# Designing a minibinder for a Clavibacter helix-turn-helix protein

The target is a helix-turn-helix domain-containing protein from Clavibacter.

Target sequence: MEKSELLSMKKAAQRLHRTERTIQRWINEDGMRFIWKGGRKMIRLDDLLLHYRRNLLANPSRGRAPSATR

Starting binder: SEEEIRRHARTLRYLMRKYGISKEDLEREMMRAVDVQNRANTEKEFMRKLRRVLRKLGIRDEREVKLVAEVLEAYGGQKRAFRRLVRRVVSQ

Modelled complex:
């Protein structure tokens, strides 16, 4: 079973062409899970893509192709 | 897992009993602790602010602060799931 990649806040934002502020909002308001690693917030790719998909469904006019293929 | 939830509940119940923390104070300060975790930019900031929250409950022992931090980290900032844990603890 393959583990989902861990991404920093910056890399999570870059992966989806979003801002770090948006990623922080998903943590604060949408319940996106994170962990602490090396003193920094890290987000599993699976969790990130789940919230990205939910955001797209809630805001269909905002569709950008994600850089992640999984 | 249900076993992890029970362990976390036992940890919080133990501290509540040890320090004589009211149900209201526990719920208020634990939900504040989640907010601190979610808003902190670094783990150092999180721990510093968590210590302030726990001091209001009388908790100053660093080992106990770390136990609370571990519970919060297990929930990964997920406010609704953590609220359910806290309400389970205070409903006793």
């Amino acid at each position: 079973m393959e583990k989902s990649e861990l991404l920093s806040m910056k890399k999570a934002a870059q992966r989806l062409h979003r801002t770090e502020r948006t990623i922080q909002r998903w943590i604060n308001e949408d319940g996106m899970r994170f962990i602490w690693k090396g003193g920094r917030k890290m987000i599993r790719l699976d969790d990130l893509l789940l919230h990205y998909r939910r955001n797209l469904l809630a805001n269909p006019s905002r569709g950008r192709a994600p850089s992640a293929t999984r | 897992s249900e076993e992890e939830i029970r362990r976390h509940a036992r940890t919080l119940r133990y501290l509540m009993r040890k320090y004589g923390i009211s149900k209201e104070d526990l719920e208020r300060e634990m939900m504040r602790a989640v907010d601190v975790q979610n808003r902190a930019n670094t783990e150092k900031e999180f721990m510093r602010k968590l210590r302030r929250v726990l001091r209001k409950l009388g908790i100053r022992d660093e080992r106990e602060v770390k136990l609370v931090a571990e519970v919060l980290e297990a929930y990964g900032g997920q406010k609704r799931a953590f609220r359910r844990l806290v309400r389970r603890v205070v409903s006793q």

Every structure and binding change described here is a computational prediction, not an experimental observation.

## Around the target's R33, F34 and W36

The first variant changes the binder's Q to E at position 37 and Q to V at position 78. Its predicted interaction loses strength against the incumbent, the best design so far, which for now is the starting binder. Q37, in helix 2, packs against the target's F34 and W36, while Q78, in a loop, rests on the target's R33. The variant has no reliable pose, leaving open whether the added charge or the shorter, branched side chain is responsible.

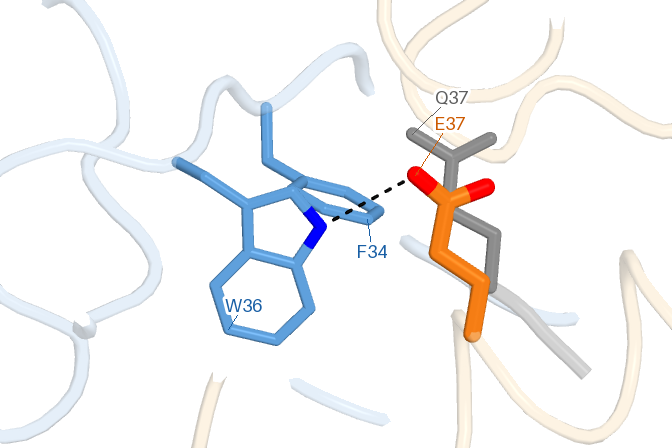
Q to E at position 37 near the target's F34 and W36, with the old side chain gray, the new one orange and target residues blue. Here and below, any dashes link polar atoms that lie close in one sampled model; the text follows the consensus of the predictions, so the two can differ.

Next come A to M at position 74 and Q to N at position 78. Our model estimates that the pair diminishes binding. A74, in helix 4, only grazes the target's R33, and the new complex cannot be placed with confidence. Both variants that shorten Q78 fare worse, hinting that its reach matters, though neither changes it alone.

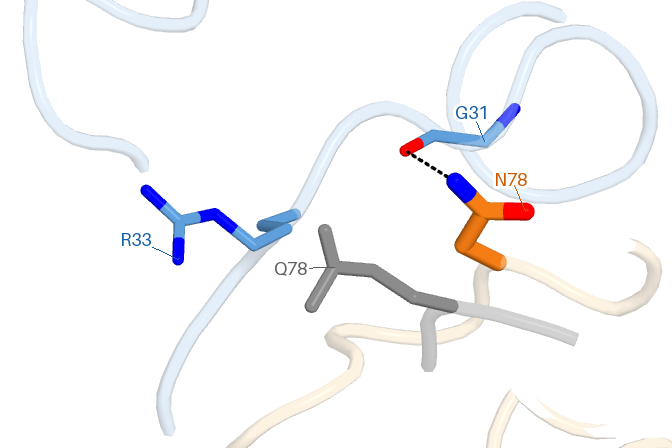
Q to N at position 78, with the target's G31 and R33.

Judged against the incumbent, E to D at position 43 confers essentially no change in predicted binding. Either residue in this helix 3 position packs against the target's W36 and G39 and forms a backbone-to-backbone hydrogen bond with G39. That bond needs no particular side chain, which may explain why a shorter acid serves. The incumbent keeps E43.

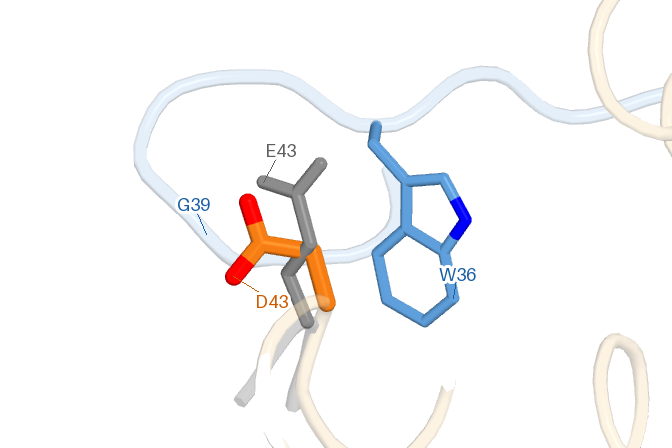
E to D at position 43, beside the target's W36 and G39.

## Helix 2 and its surroundings

The predicted consequence of R to T at position 39 is weakened binding. The binder's R39 only brushes the target's N28 and K41, yet with threonine no dependable pose emerges. Threonine branches close to the backbone and is a poor helix former, so it may disturb the neighboring binder residue N38, which has backbone hydrogen bonds to the target's Q24 and K41.

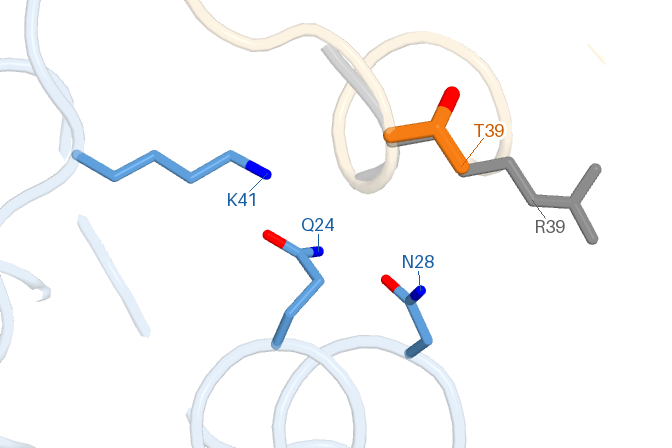
R to T at position 39, with the target's Q24, N28 and K41.

Taken alone, the variant with R to P at position 39 is predicted to bind far less tightly than the incumbent. Its placement is again uncertain. Proline lacks a backbone NH and restricts the chain's geometry, so a stronger distortion of helix 2 is a plausible cause.

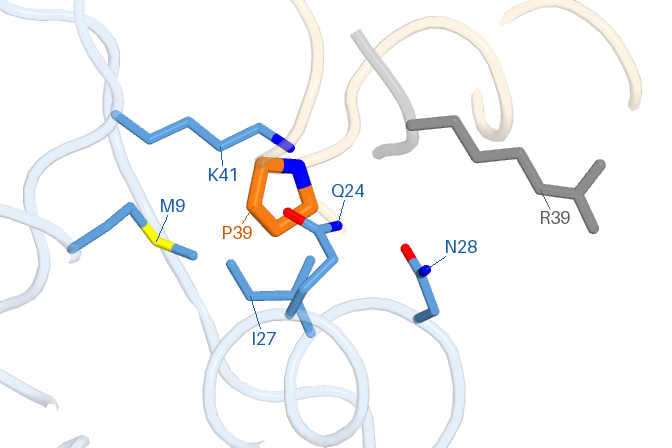
R to P at position 39, laid onto the earlier design's pose, with the target's M9, Q24, I27, N28 and K41.

With Q to R at position 37 and E to D at position 43, the modelled interaction keeps about the incumbent's strength. R37 still packs against the target's F34 and W36 and adds a hydrogen bond to the F34 backbone. The binder's E73 gains packing on the target's I35 and a hydrogen bond to the W36 backbone, but D43 loses its bond to G39. Gains and loss may offset each other, and neither replacement is kept.

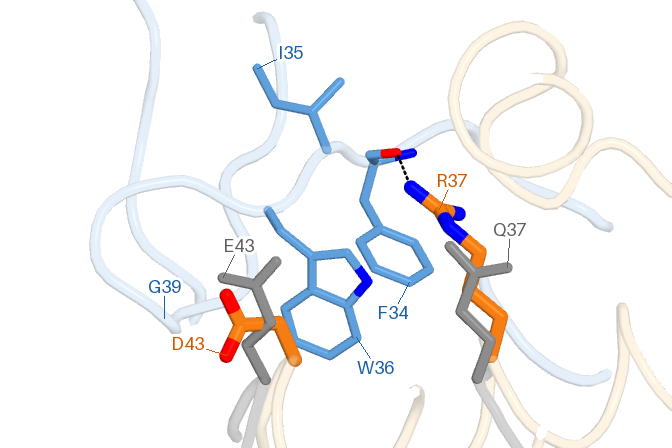
Q to R at position 37 and E to D at position 43, with the target's F34, I35, W36 and G39.

For R to Y at position 39 with A to S at position 74, our model estimates diminished binding. Y39 now packs against the target's N28, and S74 gains a backbone hydrogen bond with the target's R33. Meanwhile the binder's K79, in helix 5, loses its hydrogen bond to the N28 backbone. New contacts evidently do not guarantee a better design.

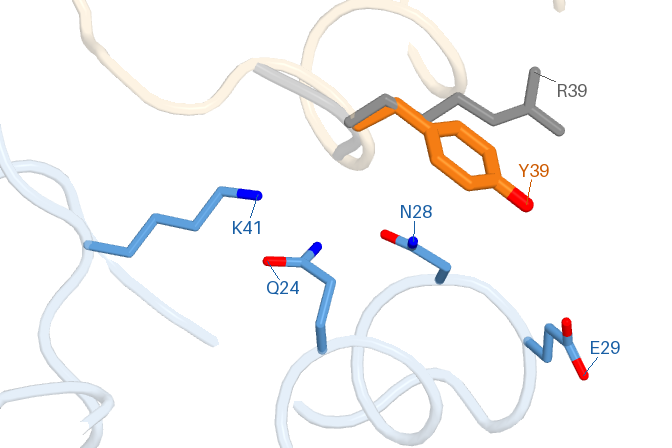
R to Y at position 39, with the target's Q24, N28, E29 and K41.

## The loops and helix 3

Judged against the incumbent, A to F at position 40 with K to R at position 79 confers greatly diminished predicted binding. The small loop residue A40 packs against the target's W36 and has a backbone hydrogen bond with its K41. No trustworthy pose remains, perhaps because a phenyl ring crowds that close approach, although R79 may share the blame.

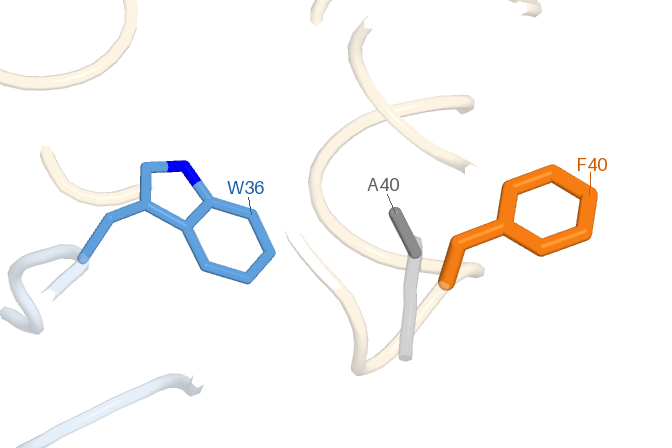
A to F at position 40, beside the target's W36.

The computed consequence of G to E at position 77 is severely weakened binding. G77 makes only glancing contact with the target's F34, and the model cannot settle on a pose for the variant. Glycine takes little room and allows backbone angles that other residues resist, and this loop may need either property.

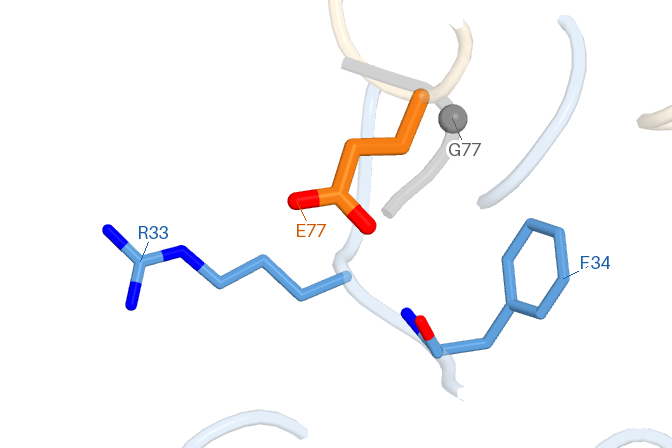
G to E at position 77, with the target's R33 and F34.

The variant with T to H at position 42 and K to R at position 79 is expected to bind less tightly than the incumbent. Loop position 42 skims the target's W36 and G39 with either residue. R79 makes no lasting target contact, whereas K79 bonds to the N28 backbone. This is the visible loss, but the pairing leaves the cause unproven.

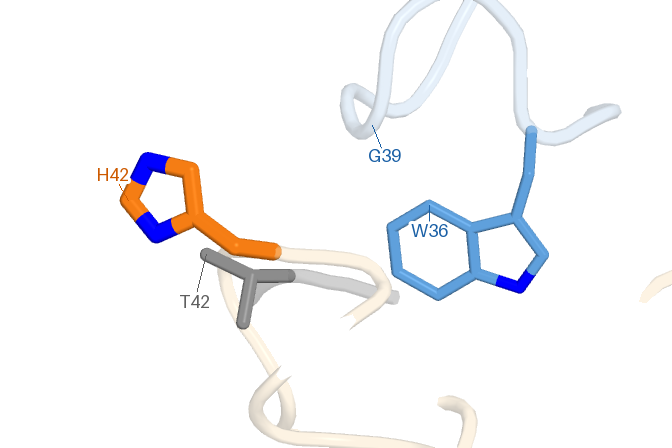
T to H at position 42, with the target's W36 and G39.

With F to Q at position 46 and D to E at position 61, the predicted interaction gains strength, and this variant becomes the incumbent. Q46, in helix 3, packs against the target's W36 as F46 did, while loop position 61 has no steady target contact before or after. Elsewhere, the binder's E73 gains a hydrogen bond to the W36 backbone and Q78 gains one to R33. The bond from K79 to N28 disappears, so it seems dispensable. The interface may have shifted subtly, but neither replacement can claim sole credit.

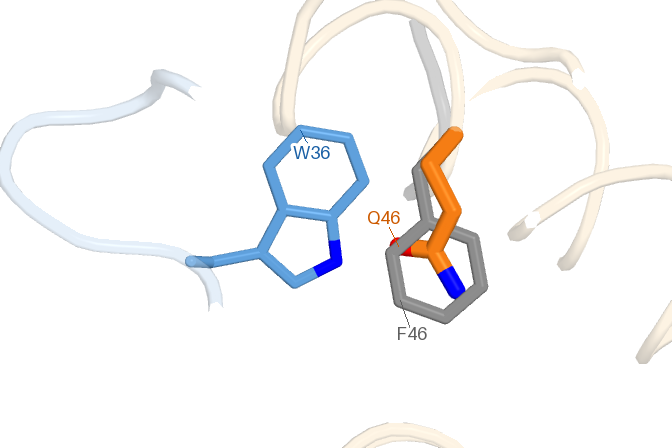
F to Q at position 46, beside the target's W36.

Our model estimates that A to E at position 40 with G to M at position 77 sharply diminishes binding. In the incumbent, A40 retains its backbone bond with the target's K41, and G77 lies lightly against the target's I27, G31, M32 and F34. The variant yields no convincing pose. Both replacements put long side chains where space is probably scarce.

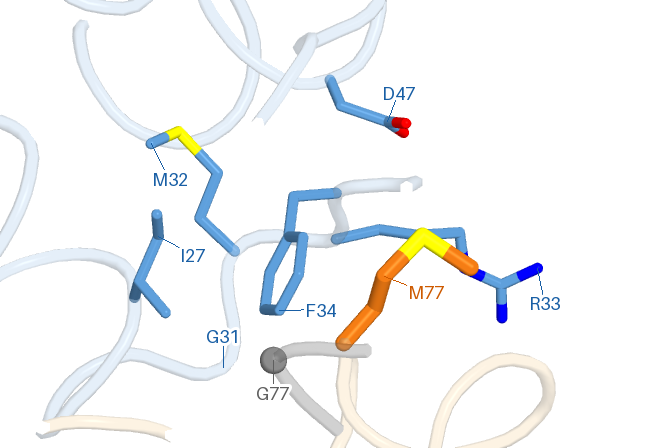
G to M at position 77, laid onto the earlier design's pose, with the target's I27, G31, M32, R33, F34 and D47.

## Along the target's F34 and W36

Judged against the incumbent, Q to F at position 37 with R to D at position 39 confers much weaker predicted binding. The incumbent's Q37 hydrogen-bonds to the target's W36 besides packing there, and a phenylalanine side chain cannot supply that bond. Aspartate, like threonine and proline, suits a helix poorly. With the pose unresolved, both explanations remain tentative.

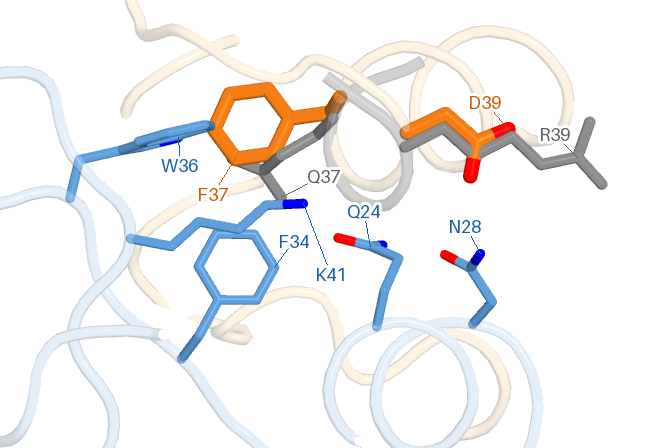
Q to F at position 37 and R to D at position 39, laid onto the earlier design's pose, with the target's Q24, N28, F34, W36 and K41.

The predicted consequence of G to A at position 76 is strengthened binding, and A76 is carried forward. G76 forms a backbone-to-backbone hydrogen bond with the target's F34, whereas A76 packs against that residue instead. A methyl group beside an aromatic residue offers nonpolar contact and may also steady the loop, apparently outweighing the lost bond.

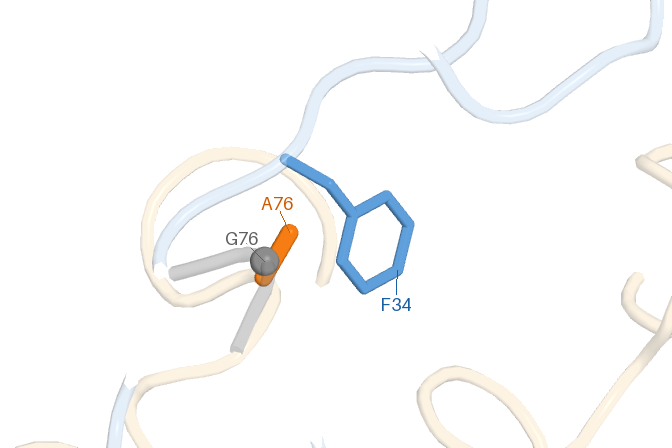
G to A at position 76, beside the target's F34.

The variant with N to R at position 41 and Q to F at position 46 is predicted to bind more tightly than the incumbent, and takes its place. The binder's loop position 41 only skirts the target's W36 before and after, and the restored F46 packs against W36 as Q46 did. Aromatic packing could help, but these similar contacts do not explain the gain or show which replacement supplies it.

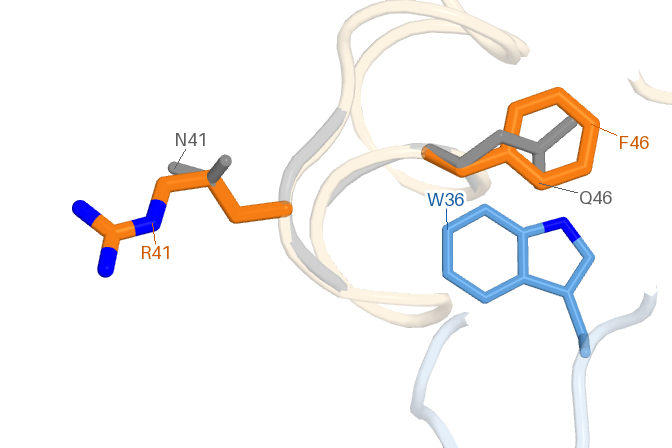
Q to F at position 46 and N to R at position 41, with the target's W36.

With R to Y at position 39 and E to Q at position 73, the modelled interaction keeps roughly the incumbent's strength. Y39 again packs against the target's N28. Q73, in helix 4, lies on the target's W36 as E73 did, and the binder's A40 regains packing there. The acid at position 73 appears unnecessary in this combination, but the incumbent stays.

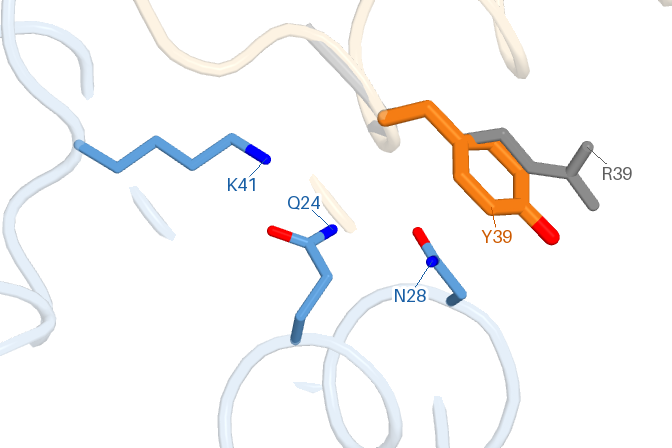
R to Y at position 39, with the target's Q24, N28 and K41.

## The whole interface

The best design carries N to R at position 41, D to E at position 61 and G to A at position 76, with F46 back as it began. It has a confidently modelled interface and is predicted to bind far better than the starting binder.

Final binder: SEEEIRRHARTLRYLMRKYGISKEDLEREMMRAVDVQNRARTEKEFMRKLRRVLRKLGIREEREVKLVAEVLEAYAGQKRAFRRLVRRVVSQ

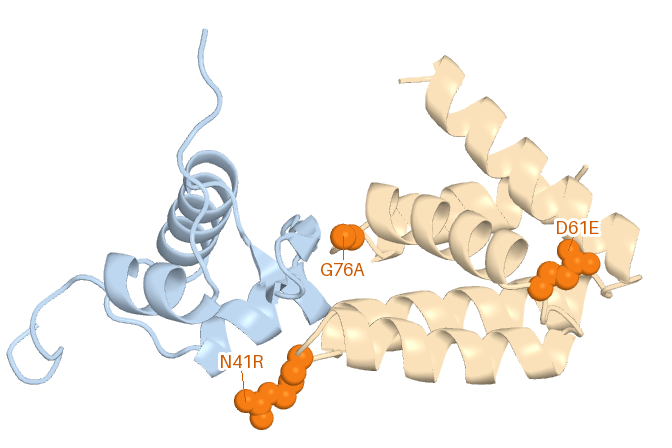
The final complex, with the target pale blue, the binder pale orange and side chains that differ from the start as orange spheres.

The predictions favor a binder that surrounds the target's W36 with Q37, E43, F46 and E73. Position 37 seems to suit a long side chain that both packs and donates a hydrogen bond, Q or R. Position 43 accepts either acid, and position 46 packs as F or Q. Further along, the small nonpolar A76 meets the target's F34, and the long polar Q78 meets its R33.

Backbone hydrogen bonds involving the binder's N38, A40 and E43 hold the target's Q24, K41 and G39, with N38 also packing against I27. The predictions favor keeping G77 and, on evidence from paired replacements only, a small residue at position 40 and the full length of Q78. They disfavor poor helix formers at position 39, especially proline. At positions 39 and 77, even a residue with little target contact can be costly to replace.